# Designing a minibinder for a bacterial response regulator

A methionine lies at the heart of this site on a bacterial response regulator, with hydrophobic neighbors around it and acidic side chains toward the edges. An 86-residue minibinder lays its second and third helices across that surface.

Target sequence: MDGFIHVRLDKSTLMIEPKLPDMPPSVLLVEDEPALREMITMLLEDLGAAVTALATADEGIAMLRLQPWSLVITDVRTPGVSTGLNLAWIARKELPDTDVIVSSGYHPEMSEALPQGIHFLQKPWPLERFIECVKPYLMQDVDQRPAA

Starting binder: SSRRRRRERRRMIREIIRFLRKAGWSPRTIRFLRRFLERRAGGDISPDELLEKVVKLLRNFGGPDTREILFELLFFILEKWREEEQ

Predicted starting complex, target first:
């Protein structure tokens, strides 16, 4: 077994044999820990995504409006004024077809009310759980997105 | 030399991977971490900086008893550091 996660995947681990889309799915990643940000970026690129990786939710909100996104992944707490929950709410309001994954080590009041399209992923997460969480949103957006 | 430091980084990665296997980490996670660490070993990062990043990654990535594993990893790193200074 390897870091590509073959547990639930057979020869359809698409990252090698299937045709890549002309425009890879775009992922906006917000994670303030540099080593984790780099690791998650590499993982998403292995799944065929084009990743824009930022350290803060403030940067994420600014970038969110500049292009369409297949998926937004954000930590809840980052430096600055805005939180990843602020980013997630803005994304659902302004990009209703874009799913958002919120990842946090802080859990129990996860919220009184996450909108539809926002998914919670609690840290620490095993590699397999992360891949199962993100992979569906990388394939759907590519098929539905008009040419930019 | 830069070749010697590159060899030292690769050796350190092998020791970290060996430790994680002994600690019971899944083979799939270990292979991904090895690939990630080897990609970083191609730069100018020192072995000590590489190990510090591994510790930070493990705080966010892994299973429920990660804290105890981190303490064991730190002791392993310190012991390897002392052996290399001899």

Every mutation is made in the binder, and each variant is built on and compared with the running best, initially the starting design. The structures are models, and the changes in binding are estimates that no experiment has tested.

## 1. R40N

Binder R40, on helix 2, only grazes target E38. What happens with a short, neutral asparagine here?

Result: Computed binding goes down. The variant has no reliable pose, so the reason is uncertain, though asparagine may be too short to reach the glutamate.

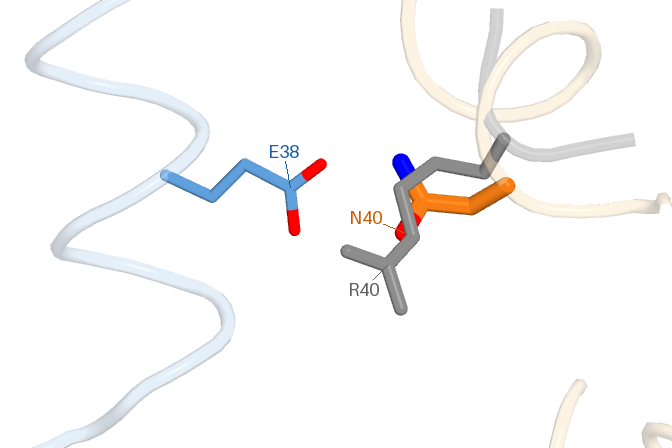
R40N beside target E38, with the old side chain in gray, the new one in orange and target residues in blue. Each close-up shows one of several predicted models, with close polar atoms joined by dashes; the description keeps to bonds found in a majority of the models.

## 2. R28K and F32K

On binder helix 2, R28 forms a salt bridge with target E128, while F32 rests against target M39, M42, L43 and L127. Can lysines serve at both positions?

Result: The pair is expected to reduce affinity, and its placement is uncertain. A charge in the hydrophobic patch is a plausible cause, but the two effects cannot be separated here.

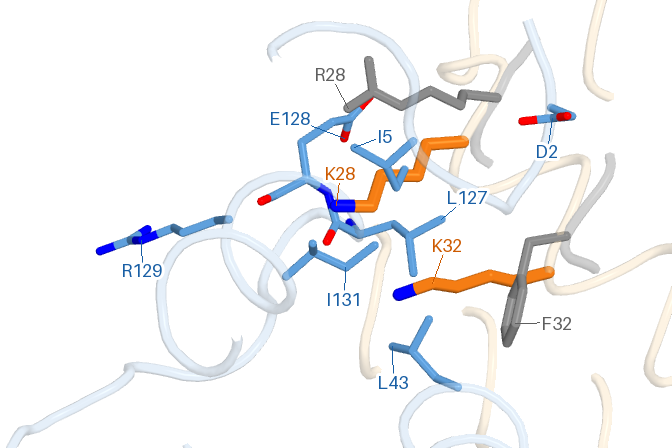
R28K and F32K laid onto the earlier pose, near target L43, L127, E128 and I131.

## 3. R35M

Binder R35, also on helix 2, lies against target M42 and pairs with target D46. Is methionine, long but uncharged, a substitute?

Result: This is expected to be a weaker binder, with no dependable pose. Methionine could mimic arginine's hydrocarbon stem, but the salt bridge is probably missed.

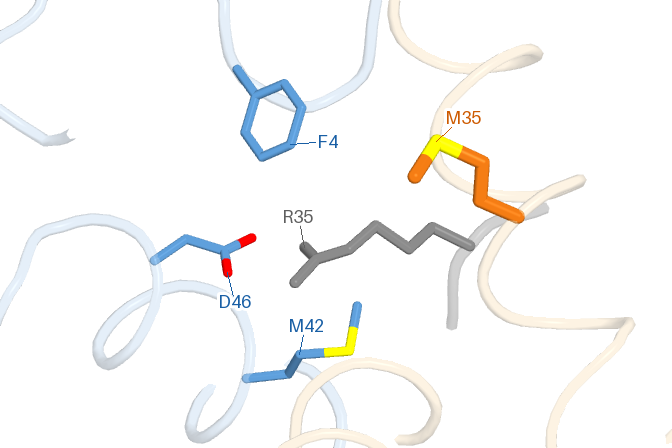
R35M laid onto the earlier pose, near target M42 and D46.

## 4. F32R

The ring of binder F32 sits among target M39, M42, L43 and L127. How does arginine fare there?

Result: Computed binding falls, and the model cannot place the binder with confidence. Burying a charged group among nonpolar side chains likely costs more in lost hydration than it returns.

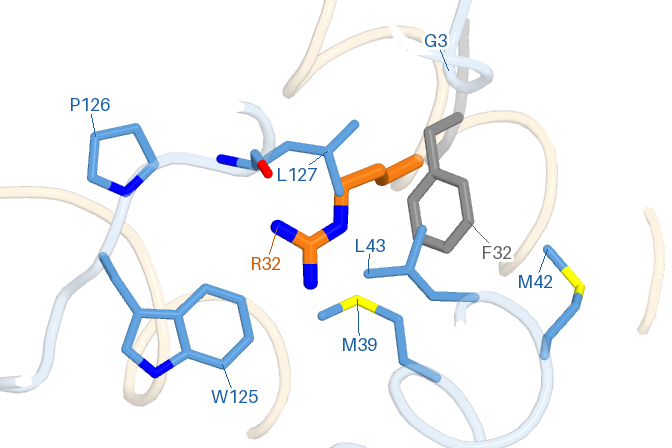
F32R laid onto the earlier pose, near target M39, M42, L43 and L127.

## 5. R40Q

Binder R40 makes only marginal contact with target E38. What does glutamine, one carbon longer than asparagine, do in its place?

Result: The mutation is expected to enhance affinity, and R40Q joins the running best. Q40 hydrogen bonds to target E38, and binder K56 gains a salt bridge with target E33. Glutamine seems to fit a gap that suits neither the shorter asparagine nor the longer arginine.

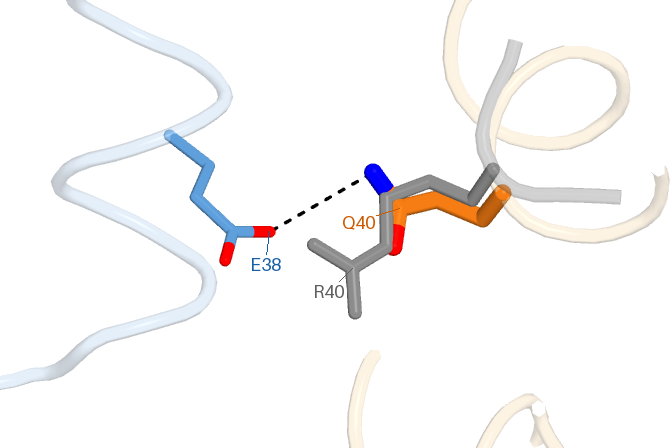
R40Q beside target E38.

## 6. F36V and F61Y

Binder F36, on helix 2, covers target E38, M39 and M42. Binder F61, on helix 3, meets target M39, W125 and L127. What follows from shrinking the first and adding a hydroxyl to the second?

Result: Computed binding drops sharply, and no trustworthy pose emerges. Valine may leave a gap, or the hydroxyl may be buried without a partner; either or both could be responsible.

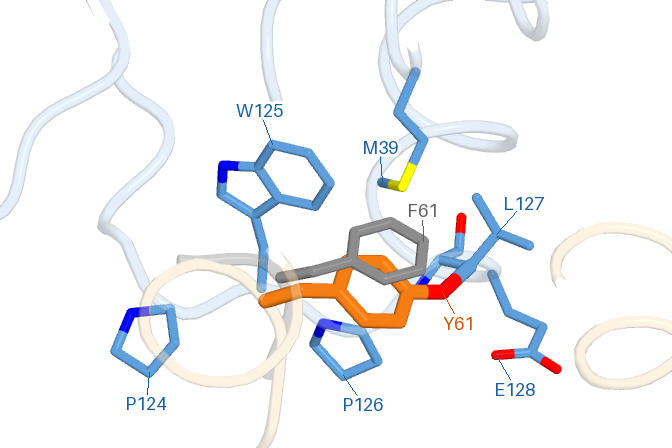
F61Y near target M39, W125 and L127.

## 7. F36A

Binder F36 spans target E38, M39 and M42. Will alanine, which favors helices, do instead?

Result: The variant is expected to be a much weaker binder and lacks a convincing pose. A methyl group probably cannot cover the methionines as the ring does, which would also fit the outcome with valine.

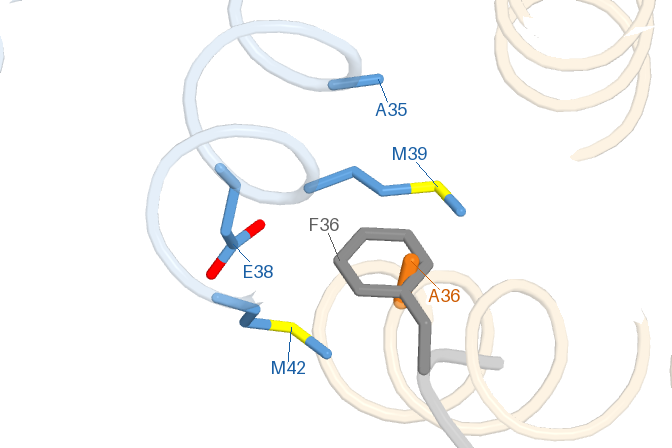
F36A near target A35, E38, M39 and M42.

## 8. F32K

Binder F32 still contacts target M39, M42, L43 and L127. What does lysine do here when binder R28 is left alone?

Result: F32K is expected to reduce affinity greatly, leaving the pose unresolved. This mutation is damaging by itself, presumably because it trades a broad nonpolar face for a charge.

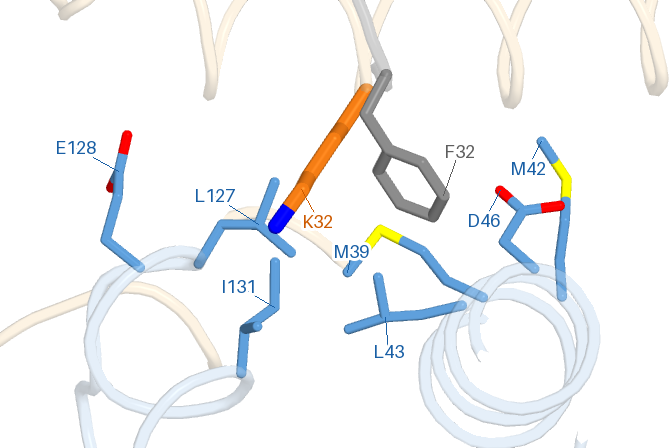
F32K laid onto the earlier pose, near target M39, M42, L43 and L127.

## 9. F61M

Binder F61 touches target M39, W125 and L127. How does flexible methionine compare with the rigid ring?

Result: Computed binding goes up substantially, and F61M is carried forward. M61 keeps contact with target M39 and L127 but not W125. The contacts alone do not explain the gain; perhaps a pliable side chain lets the helix settle more comfortably.

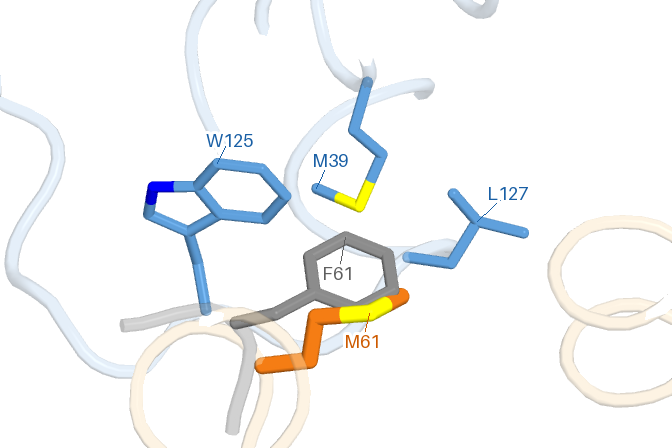
F61M near target M39, W125 and L127.

## 10. L33F

Binder L33, on helix 2, just brushes target M39. What comes of a larger hydrophobic side chain?

Result: This is expected to be a weaker binder, although F33 does press against target M39. Binder R28 also regains its bridge to target E128 and touches target I131, but approaches the like charge of target K135. That repulsion, or crowding by the ring, may outweigh the added contacts.

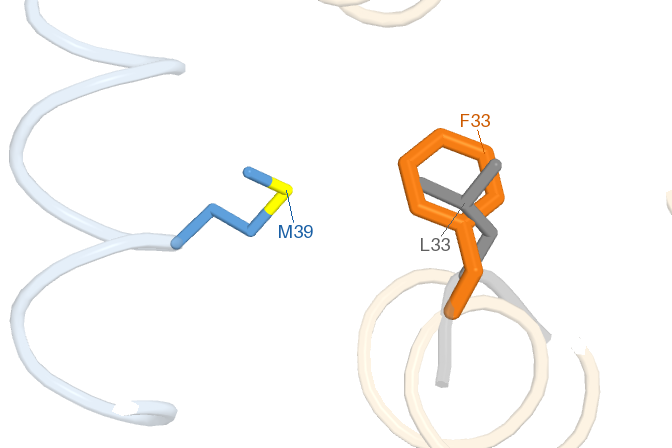
L33F beside target M39.

## 11. R35L

Binder R35 combines contact with target M42 and a salt bridge to target D46. Can leucine take over?

Result: Computed binding goes down steeply, with no credible pose. Neither leucine nor methionine can pair with an aspartate, which suggests that the charge matters here.

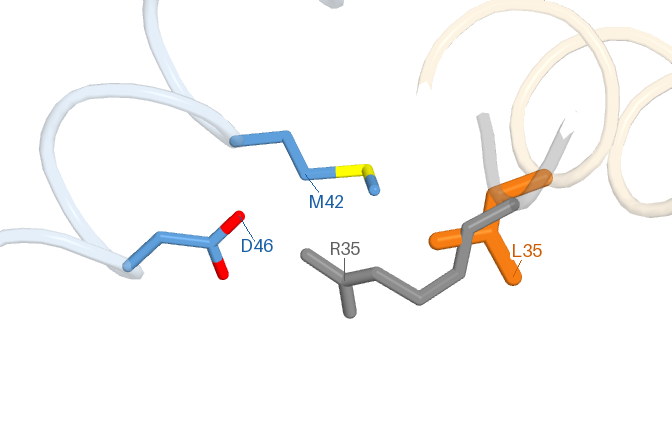
R35L laid onto the earlier pose, near target M42 and D46.

## 12. K53R and N60V

On binder helix 3, K53 touches target A35 and, in the running best, forms a salt bridge with target E38. Binder N60 contacts target L36 and shares a backbone-to-backbone hydrogen bond with target W125. What do arginine and valine bring?

Result: Together they are expected to enhance affinity, and both enter the running best. R53 keeps the lysine's partners. V60 retains the old contacts and also nestles against target K123 and W125. Added nonpolar packing is a likely contributor, but neither mutation is tested alone.

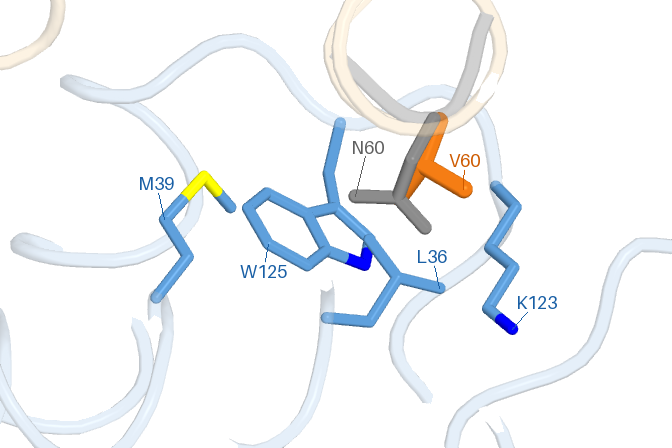
N60V near target L36, M39, K123 and W125.

## 13. R28V and F32G

Binder R28 now only skims target L127, E128 and I131, while binder F32 remains against target M39, M42, L43 and L127. What if both become smaller?

Result: The variant is expected to be a far weaker binder. V28 meets target L127 and E128, and binder T29 gains a hydrogen bond to the backbone of target L127, but G32 hardly reaches the hydrophobic patch. Losing the ring probably dominates, though the pair does not prove it.

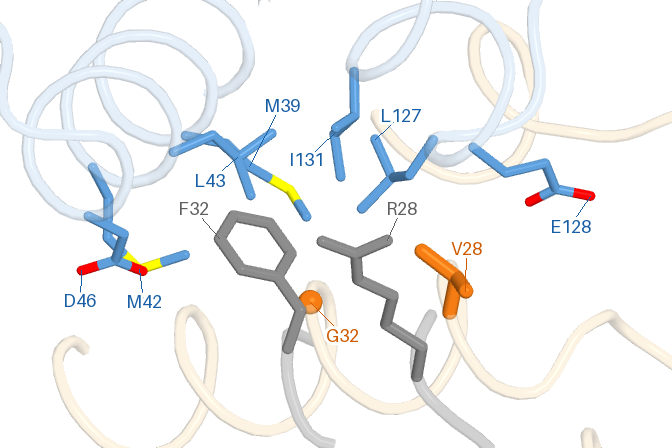
R28V and F32G near target M39, M42, L43, L127 and E128.

## 14. F32R

Binder F32 keeps its place among target M39, M42, L43 and L127. Does arginine behave differently now that Q40, R53, V60 and M61 are in the binder?

Result: Computed binding falls a long way, again without a reliable pose. The changes elsewhere apparently cannot offset a charge in this patch.

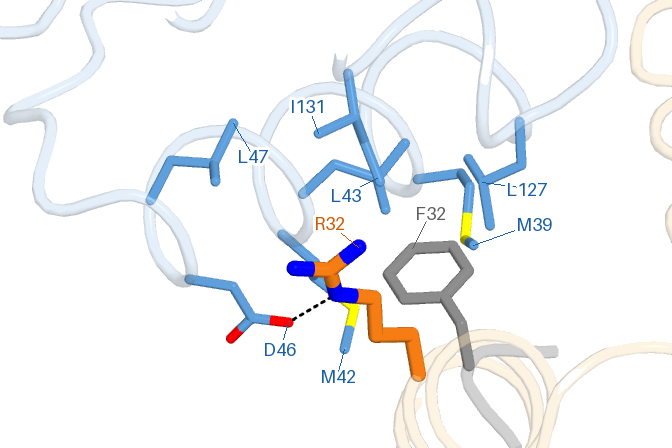
F32R near target M39, M42, L43, D46 and L127.

## 15. F32S

Serine is small, polar and uncharged. Can it replace binder F32 against target M39, M42, L43 and L127?

Result: A large reduction in affinity is expected, and the binder's position is uncertain. Avoiding charge is not enough, so the patch seems to need nonpolar bulk.

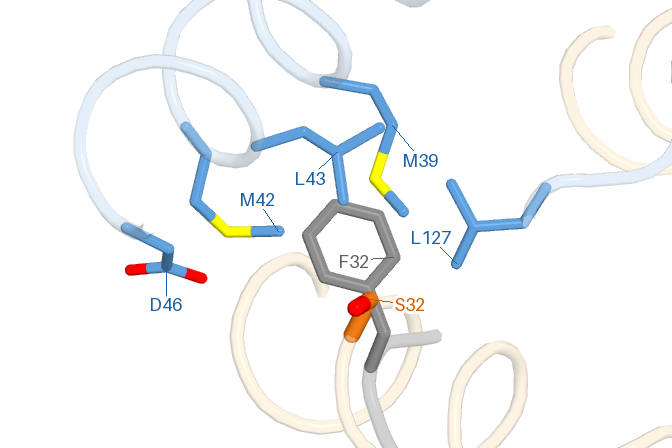
F32S near target M39, M42, L43 and L127.

## 16. P64E

Binder P64 lies in a loop and makes no lasting contact with the target. Does a glutamate here matter?

Result: Computed binding goes down. E64 makes no lasting contact either, so the contacts offer no explanation. Proline's rigidity may help shape the loop.

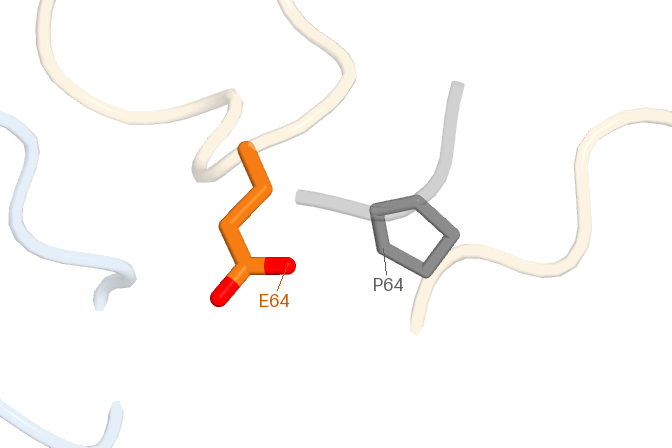
P64E, with the old binder laid onto the new pose and no target residue close enough to draw.

## 17. F71V

Binder F71, on helix 4, has no persistent target contact. What does the smaller valine change?

Result: Computed binding is essentially unchanged, and the running best stays as it is. V71 also stays clear of the target, which probably accounts for the indifference.

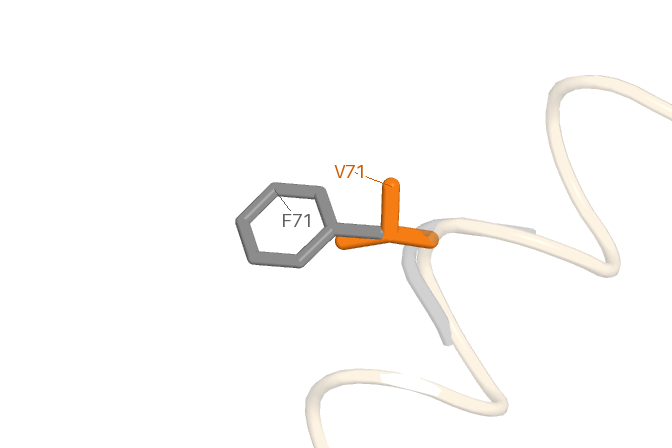
F71V, with no target residue close enough to draw.

## What this target wants from a binder

The best design overall carries R40Q, K53R, N60V and F61M. It is expected to be a much stronger binder than the start, and its interface is modeled with confidence.

Final binder: SSRRRRRERRRMIREIIRFLRKAGWSPRTIRFLRRFLERQAGGDISPDELLERVVKLLRVMGGPDTREILFELLFFILEKWREEEQ

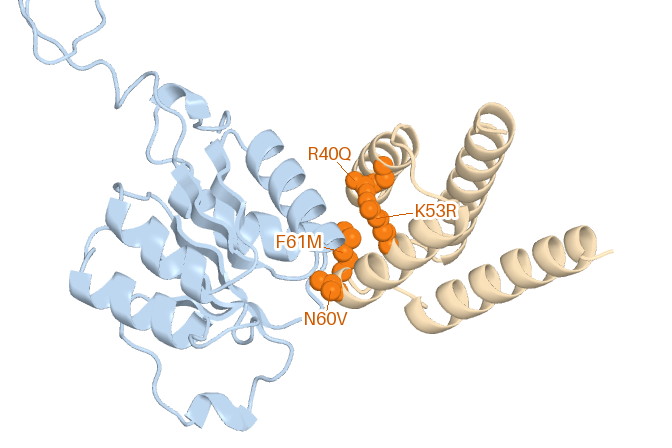
The final complex, with the target in pale blue, the binder in pale orange and the side chains that differ from the start as orange spheres.

The predictions favor a hydrophobic center built around target M39. Binder F32 and F36 supply broad rings, L57 covers target A35, L36 and M39, and position 61 does better with methionine than phenylalanine. Binder V60, tested only alongside R53, extends the packing to target K123 and W125.

Around that center, the favored design meets the target's acids with basic or polar side chains. Binder R35 pairs with target D46, binder Q40 and R53 with target E38, binder K56 with target E33, and binder S26 with target E128.

The predictions argue against charged or small residues at binder position 32, a small residue at 36, a nonpolar replacement at 35 and asparagine at 40. They also disfavor phenylalanine at 33 despite its added contact, and glutamate in place of P64 despite its distance from the target.